Target, a bacterial anti-sigma factor antagonist: MQNKNEVTLKKQGSVVIFNIQGDITSFSEPFLNQAYKEANDQGTEKILLNLEEGAYINSGGIAVLIQILAQTKKNNQQISITGLSEHFKKIFNMVGITKFADIHNDVESAIAVMSK

Starting nanobody, numbered sequentially along its chain: QVQLVETGGGSVQAGDSLTLSCAASERTDGILIIGWYRQVPGKEREPVAALIIEYGITNYADSVEGRFTISRDNAKNTMYLRMSSLKPEDTAVYYCAALVQLAPYYSEIYWGQGTQVTVSS

The two are predicted to dock like this:
Amino acid sequence: MQNKNEVTLKKQGSVVIFNIQGDITSFSEPFLNQAYKEANDQGTEKILLNLEEGAYINSGGIAVLIQILAQTKKNNQQISITGLSEHFKKIFNMVGITKFADIHNDVESAIAVMSK
Amino acid sequence: QVQLVETGGGSVQAGDSLTLSCAASERTDGILIIGWYRQVPGKEREPVAALIIEYGITNYADSVEGRFTISRDNAKNTMYLRMSSLKPEDTAVYYCAALVQLAPYYSEIYWGQGTQVTVSS
């Protein structure tokens, strides 16, 4: 079954938050890529991926996220992720996501760290 | 349910190459991601390499990028870590891991028991 993501951007201070609703799969790619392009075109230096609690992320979704995270590294953007279950934190650690992104338990704690 | 067995570890000299193998106990179509980790005594296990099988996307630790290659032989249900230009700091116990889809919204990570790699200067 295919799920459609909804990605909305919200600026909070210097951080642009991607509010990502729904499961993340390979079908999420155009929506996530468009959100990244919009943030990047605005000169964004700090990005927070806020995943919906309980969302499932399949291997295609992980692939899309890794490609976006690699782009943030190339563009010297700070990126963090919140909304991961303990299960998905283990998966992200397995694939080496911490090379690209910090993982936080909630939006408030992520913003506090990212705002110095 | 799925058991992973590492082989190919051993003692080598700096600059040598070594290939680690990881065989799954039975063929499964549910393996989504494979990875290799290593652990030096007294330190936490660290990721070395990962492969997202369906998309062929790899990720490597900075310390091994360009020297190590993760791969998979689907026909034999075997995963590999080819290590070249080995350094003494690569000395560790190496573990393979696999993320396996067990149901539509349920997956688990399976670990091998580890194989020792020792690199002498």

All structures and binding outcomes here are predicted, and none is measured.

## Mutant 1: I52T and N59L

In the binder's CDR2, Ile52 rests against target Ser59, Ile62 and Ala63, while Asn59 hydrogen-bonds to the backbone of target Val95 and Gly96. Is I52T with N59L predicted to improve on the starting sequence?

No, it is a large step backward, and no reliable binding pose emerges. Losing hydrophobic bulk at 52 or hydrogen bonding at 59 could be responsible.

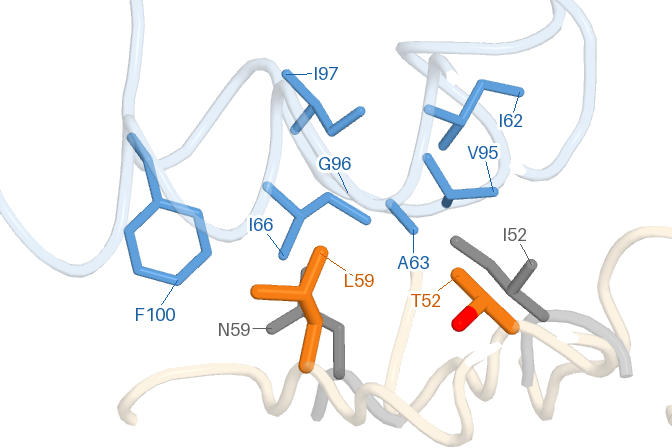
I52T and N59L, old side chains in gray and new in orange, with target residues including Ile62, Ala63, Val95 and Gly96 in blue. Only one of the repeated predictions is pictured each time, with dashes for its possible hydrogen bonds; only those that persist from model to model count as bonds in the text.

## Mutant 2: P104R

Binder Pro104, in CDR3, only grazes target Tyr56. Does predicted binding survive P104R intact?

Yes, it is about the same, and the parent sequence stays. The arginine forms a salt bridge with target Asp23 and leans on Tyr56. However, binder Tyr37 loses its hydrogen bonds to the backbone of target Asn93 and Met94, which may cancel the gain.

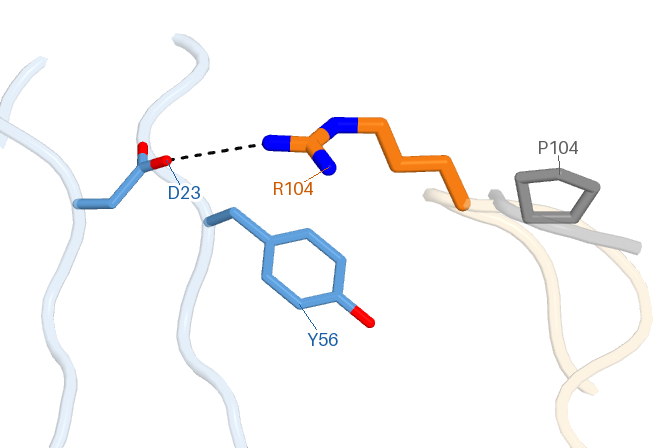
P104R near target Asp23 and Tyr56, with the old binder laid onto the new pose.

## Mutant 3: S107Y

Binder Ser107, in CDR3, hydrogen-bonds to target His87 through both backbone and side chain. Will S107Y let the modelled binder engage the target more strongly?

No, far less strongly, and the mutant cannot be placed with confidence. Tyrosine is probably too large for a spot where serine draws the loop close to the histidine.

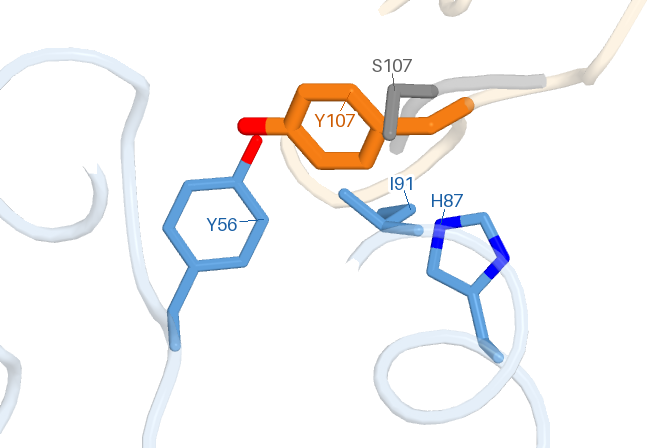
S107Y laid onto the earlier design's pose, near target Tyr56, His87 and Ile91.

## Mutant 4: Y105R

Binder Tyr105, in CDR3, lies against target Tyr56. Which is predicted to bind more strongly, Y105R or the parent sequence?

The mutant appears far stronger and becomes the parent sequence. Arginine keeps the Tyr56 contact and adds a salt bridge to target Asp23, although binder Ser107 loses its side-chain hydrogen bond. The charge pair likely explains the gain, and here, unlike in P104R, it forms without costing binder Tyr37 its hydrogen bonds.

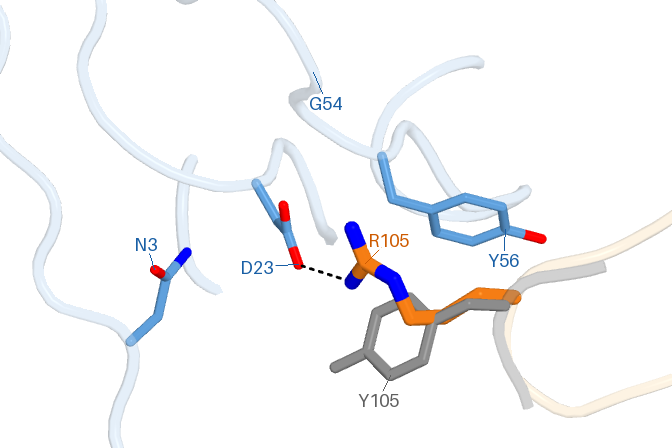
Y105R with target Asn3, Asp23, Gly54 and Tyr56.

## Mutant 5: I33F

Binder Ile33, in CDR1, meets a hydrophobic patch of target Ile62, Met94 and Val95. With I33F, would the binder be expected to hold on more firmly?

No, less firmly. The ring trades target Ile62 for Ile91. Contacts elsewhere come and go: binder Glu54 gains a hydrogen bond to target Ser59, while binder Tyr37 loses its bond to target Asn93. The extra bulk may disturb the surrounding fit.

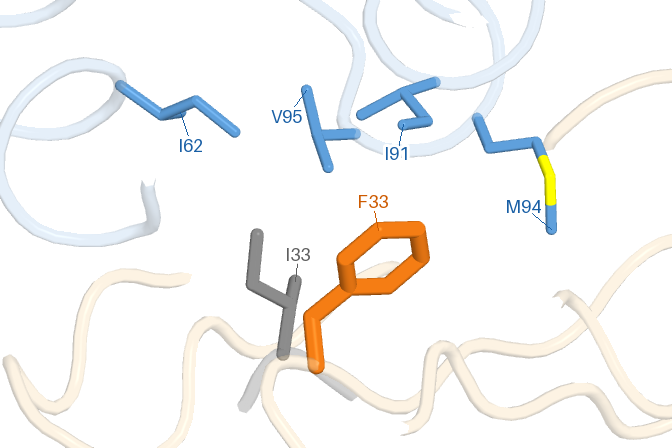
I33F with target Ile62, Ile91, Met94 and Val95.

## Mutant 6: N59Y and R105D

Binder Asn59 bonds to the backbone of target Val95 and touches Phe100, while binder Arg105 engages target Asp23 and Tyr56. Is N59Y with R105D a predicted improvement?

No, it is a major setback, with no dependable pose. Aspartate would likely repel target Asp23, and tyrosine may not fit where asparagine does, but their effects cannot be separated.

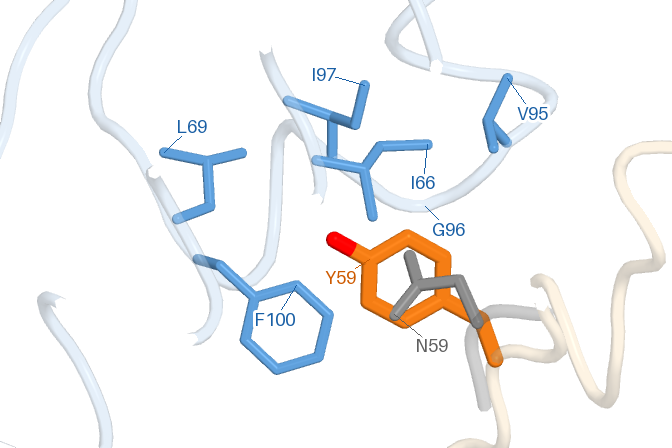
N59Y with target residues including Val95, Gly96 and Phe100.

## Mutant 7: Y55L

Binder Tyr55, in CDR2, covers target Ser26, Gly60 and Ala63. Does computed binding come through Y55L intact?

No, it weakens. Leucine reaches only Ala63, and binder Tyr37 loses its bond to target Asn93. These small target residues probably form a shallow surface that a broad ring covers better.

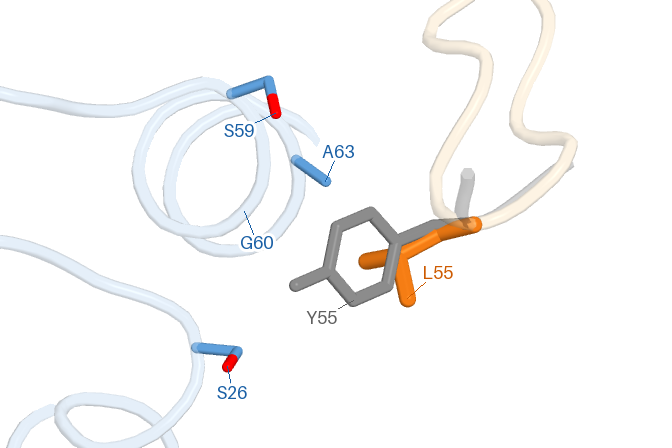
Y55L with target Ser26, Ser59, Gly60 and Ala63.

## Mutant 8: S107F

In the current parent sequence, Ser107 holds target His87 through a backbone hydrogen bond. Is S107F predicted to engage the target more strongly?

No, much less strongly. Phenylalanine finds target Tyr56, Phe88 and Ile91, but the His87 bond disappears. New hydrophobic contact apparently cannot replace the close polar fit that serine allows.

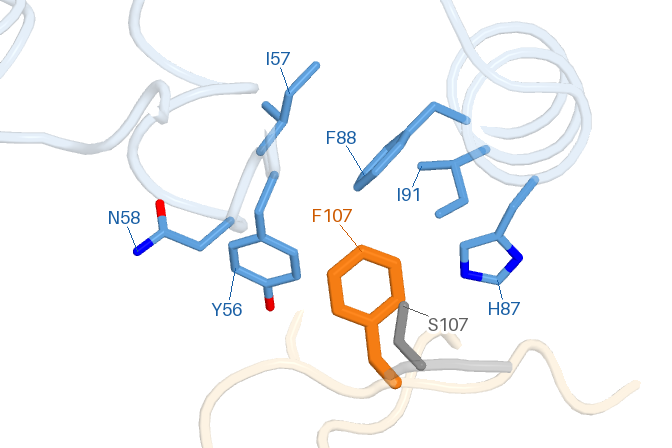
S107F with target residues including Tyr56, His87, Phe88 and Ile91.

## Mutant 9: A50P and A97G

Binder Ala50, in CDR2, touches target Val95, and binder Ala97, in CDR3, just reaches target Met94. Would A50P with A97G give a firmer predicted hold?

Yes, and both edits enter the parent sequence. Proline stays on Val95 and glycine remains marginal. Binder Glu54 gains a hydrogen bond to target Ser59, while binder Ile33 and Tyr37 give up some contacts. These shifts do not clearly explain the gain, and neither edit can be credited alone.

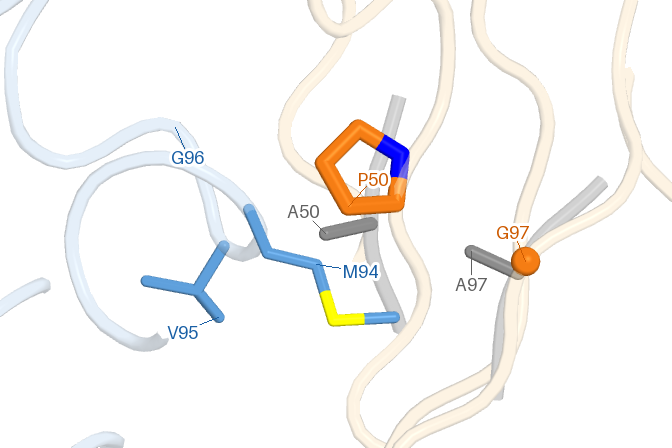
A50P and A97G with target Met94, Val95 and Gly96.

## Mutant 10: L32M and I52V

Binder Leu32, in CDR1, brushes target Ser59, and binder Ile52 sits against target Ile62. Which ranks higher in predicted binding, L32M with I52V or the parent sequence?

Neither; they look equivalent, so the edits are dropped. Methionine settles against Ser59, while the shorter valine scarcely reaches the target helix. A gain and a loss may be cancelling.

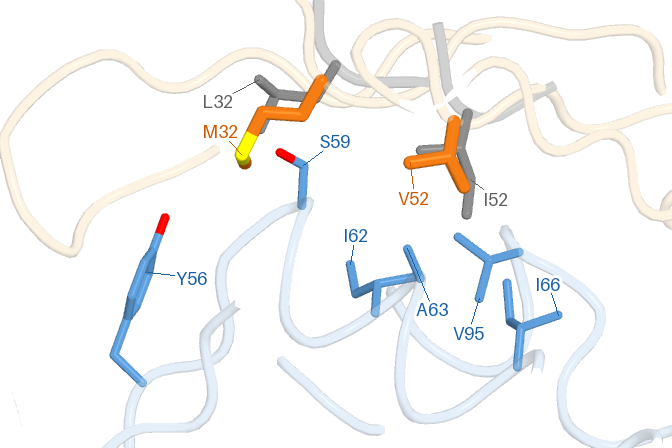
L32M and I52V with target residues including Ser59, Ile62, Ala63 and Ile66.

## Mutant 11: P104R beside Arg105

Binder Pro104 still only skims target Tyr56, but its neighbour is now arginine. Is P104R predicted to be an improvement in this setting?

No, it is a step backward. The new arginine makes no salt bridge, presumably because binder Arg105 already occupies target Asp23. The contacts do not explain the decline, though losing proline's rigidity without compensation might.

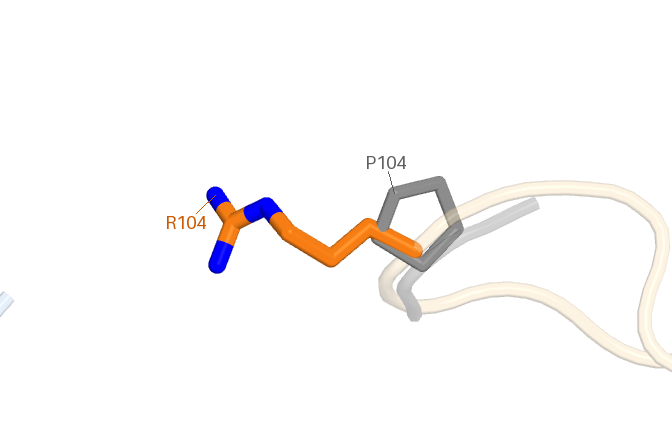
P104R, with no target residue close enough to be drawn.

## Mutant 12: I52L

Binder Ile52 has target Ile62 as its close partner. Does modelled binding survive I52L?

Yes, and it improves, so Leu52 joins the parent sequence. Leucine contacts target Ser59, Ile62 and Ala63. Binder Ile57 also reaches target Ile66, and binder Ser107 regains its side-chain bond to target His87. Leucine is the same size as isoleucine but branches farther from the backbone, which probably suits this helix face better.

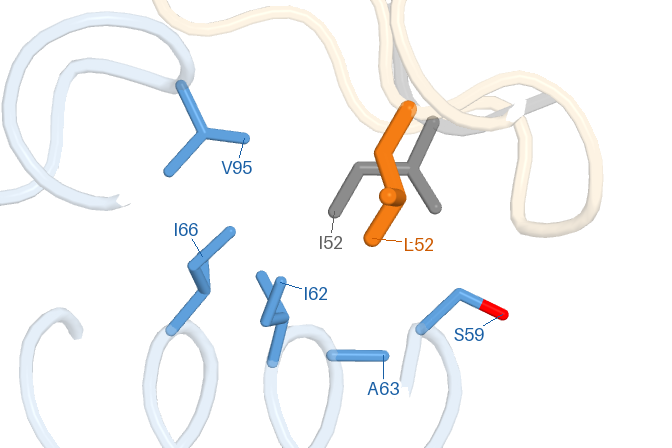
I52L with target Ser59, Ile62, Ala63, Ile66 and Val95.

## Mutant 13: Y55H

Binder Tyr55 now spans target Ser59, Gly60 and Ala63. Will Y55H strengthen the predicted engagement?

No, it weakens it. Histidine keeps Ser59 and Ala63 but misses Gly60, and binder Ser107 loses its side-chain bond. As with leucine, a smaller side chain seems to leave the surface over the glycine uncovered.

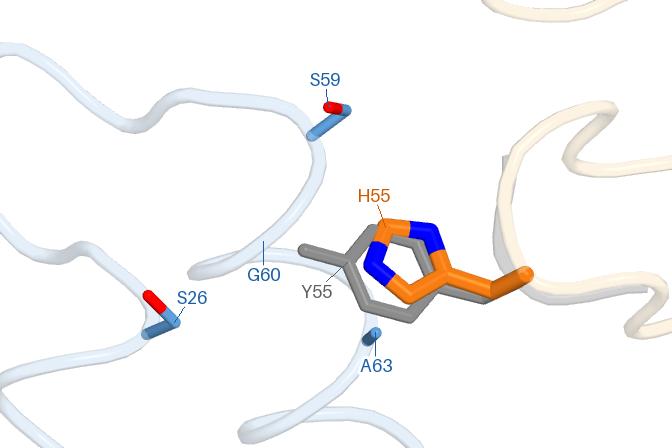
Y55H with target Ser26, Ser59, Gly60 and Ala63.

## Mutant 14: L52I and R105K

Binder Leu52 lies along target Ser59, Ile62 and Ala63, and binder Arg105 meets target Asp23 and Tyr56. Would L52I with R105K be expected to grip more firmly?

No, less firmly. Lysine preserves the salt bridge and the Tyr56 contact, but isoleucine sits loosely on the helix. Undoing the favorable I52L could account for the loss, so lysine's own effect is uncertain.

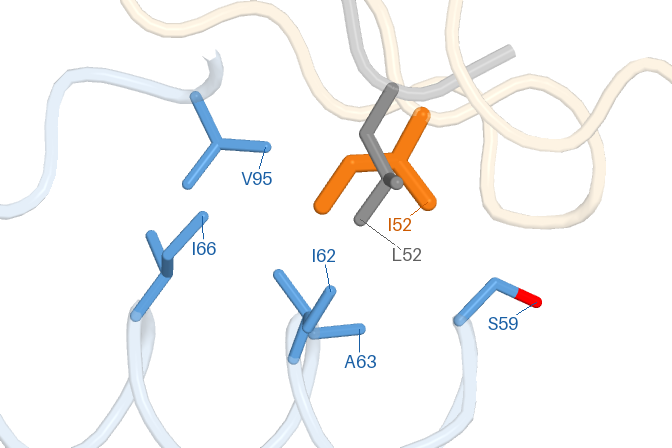
L52I with target Ser59, Ile62, Ala63, Ile66 and Val95.

## Mutant 15: L52Y and N59V

Binder Leu52 fits against target Ser59, Ile62 and Ala63, and binder Asn59 bonds to the backbone of target Val95. Which is computed to bind more strongly, L52Y with N59V or the parent sequence?

The parent sequence, by a wide margin. Tyrosine makes only glancing contact, and valine exchanges the hydrogen bond for contact with target Lys99 and Phe100. Either edit could be at fault, through poor shape at 52 or lost polarity at 59.

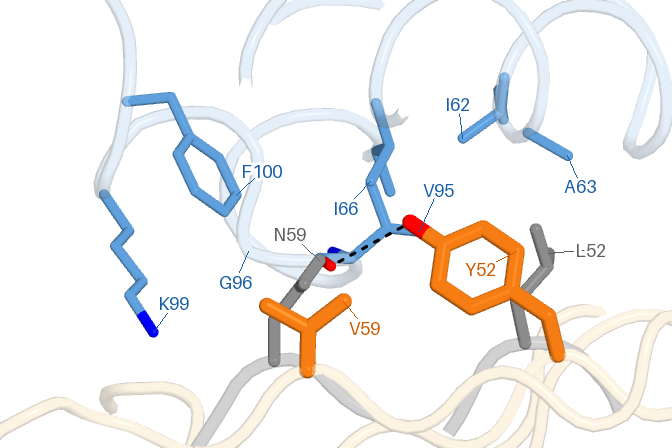
L52Y and N59V with target residues including Ile62, Ala63, Val95, Lys99 and Phe100.

## Mutant 16: Y106L

Binder Tyr106, in CDR3, makes little contact with target Tyr56. Is Y106L predicted to improve on the parent sequence?

No, it is roughly equal and is not kept. Leucine is just as peripheral, suggesting that this side chain contributes little to the interface.

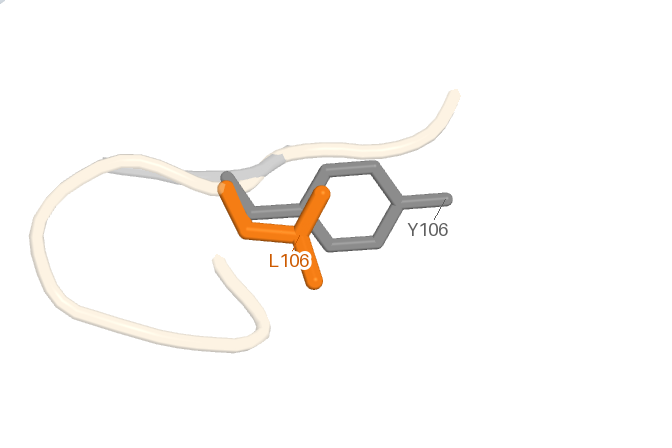
Y106L, with no target residue near enough to be shown.

## Mutant 17: G97M and L99F

In the binder's CDR3, Gly97 hardly reaches target Met94, while Leu99 presses on target Ile91 and Met94. Does predicted binding withstand G97M with L99F?

No, it weakens, and the binder adopts a different pose. Methionine meets target Val95, and phenylalanine meets Ile62 and Val95. Together, the larger side chains may not fit the original arrangement.

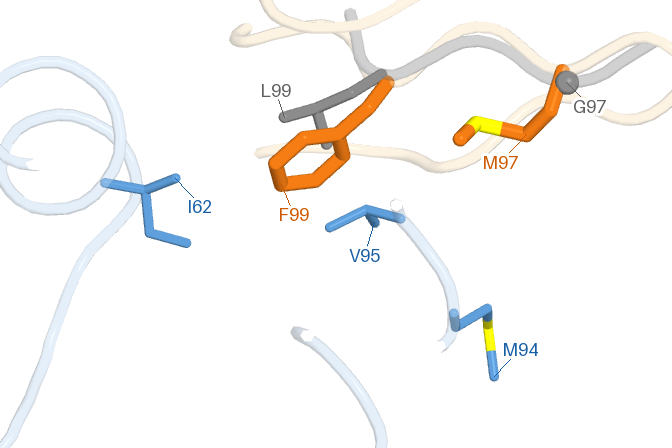
G97M and L99F near target Ile62, Met94 and Val95, with the old binder laid onto the new pose.

## Mutant 18: S107V

Binder Ser107 again bonds to target His87 through backbone and side chain. Will S107V let the modelled binder engage more strongly?

No, far less strongly. Valine touches target His87 and Ile91, but the hydrogen bonds vanish and the pose shifts. Since even this modest replacement fares badly, serine's hydroxyl may matter along with its small size.

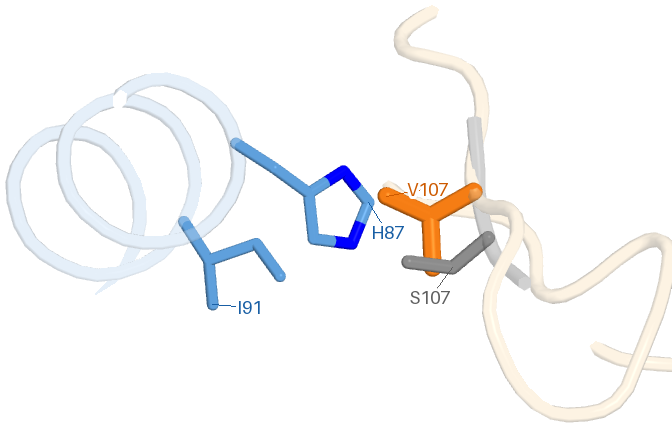
S107V with target His87 and Ile91.

## Mutant 19: I33F with Pro50 and Leu52

Binder Ile33 now rests on target Val95 alone. Would I33F give this parent sequence a firmer predicted hold?

No, a looser one. The ring adds contact with target Met94, but binder Ser107 loses its side-chain bond to target His87. As before, bulk here may unsettle contacts elsewhere.

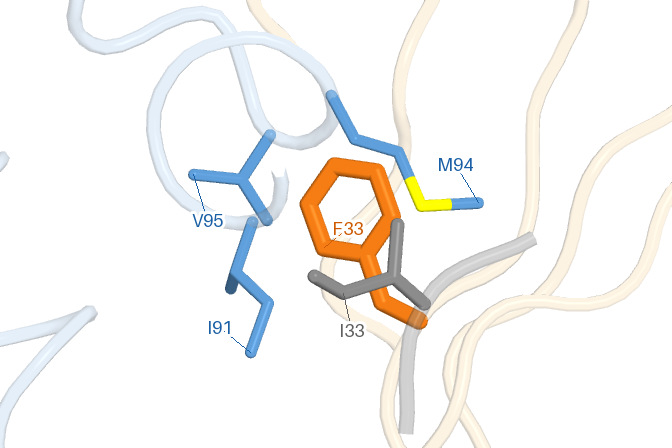
I33F with target Ile91, Met94 and Val95.

## What the predictions favor

The best design is mutant 12, which carries A50P, I52L, A97G and Y105R. It has a confidently modelled interface and is predicted to bind far better than the start.

Final sequence: QVQLVETGGGSVQAGDSLTLSCAASERTDGILIIGWYRQVPGKEREPVAPLLIEYGITNYADSVEGRFTISRDNAKNTMYLRMSSLKPEDTAVYYCGALVQLAPRYSEIYWGQGTQVTVSS

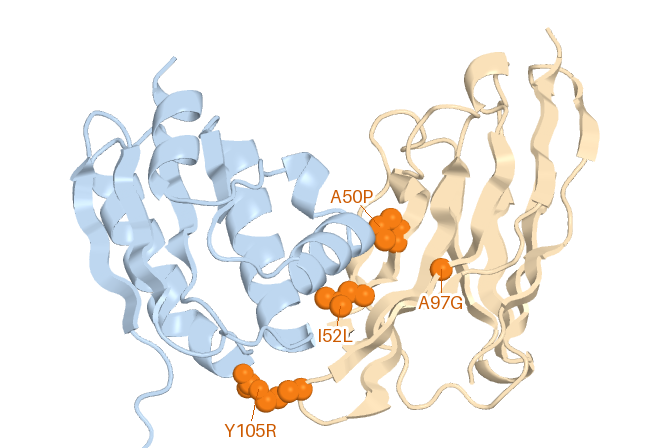
The whole final complex, target in pale blue and binder in pale orange, with side chains that differ from the start as orange spheres.

The predictions favor a hydrophobic centre of moderately sized side chains. Binder Ile33, Pro50, Leu99 and Ile109 cover the target helix bearing Lys90, Ile91, Met94 and Val95, though Pro50 is supported only together with Gly97. The target helix from Ser59 to Ile66 takes binder Leu52, Ile57 and the broad ring of Tyr55.

Around this centre, they favor well-placed polar groups, above all binder Arg105 against target Asp23 and Tyr56, and binder Ser107 against target His87. Binder Tyr37 and Asn59 bond to the target backbone at Met94 and Val95, and binder Asp62 pairs with target Lys99. Every mutant replacing Asn59 fares far worse, but each also carries another edit.

In the binder, the predictions argue against aromatic or hydrophobic replacements at 107, phenylalanine at 33, smaller side chains at 55, combined bulk at 97 and 99, and a second arginine at 104. Extra hydrophobic contact appears to be a poor trade when it displaces the polar anchors.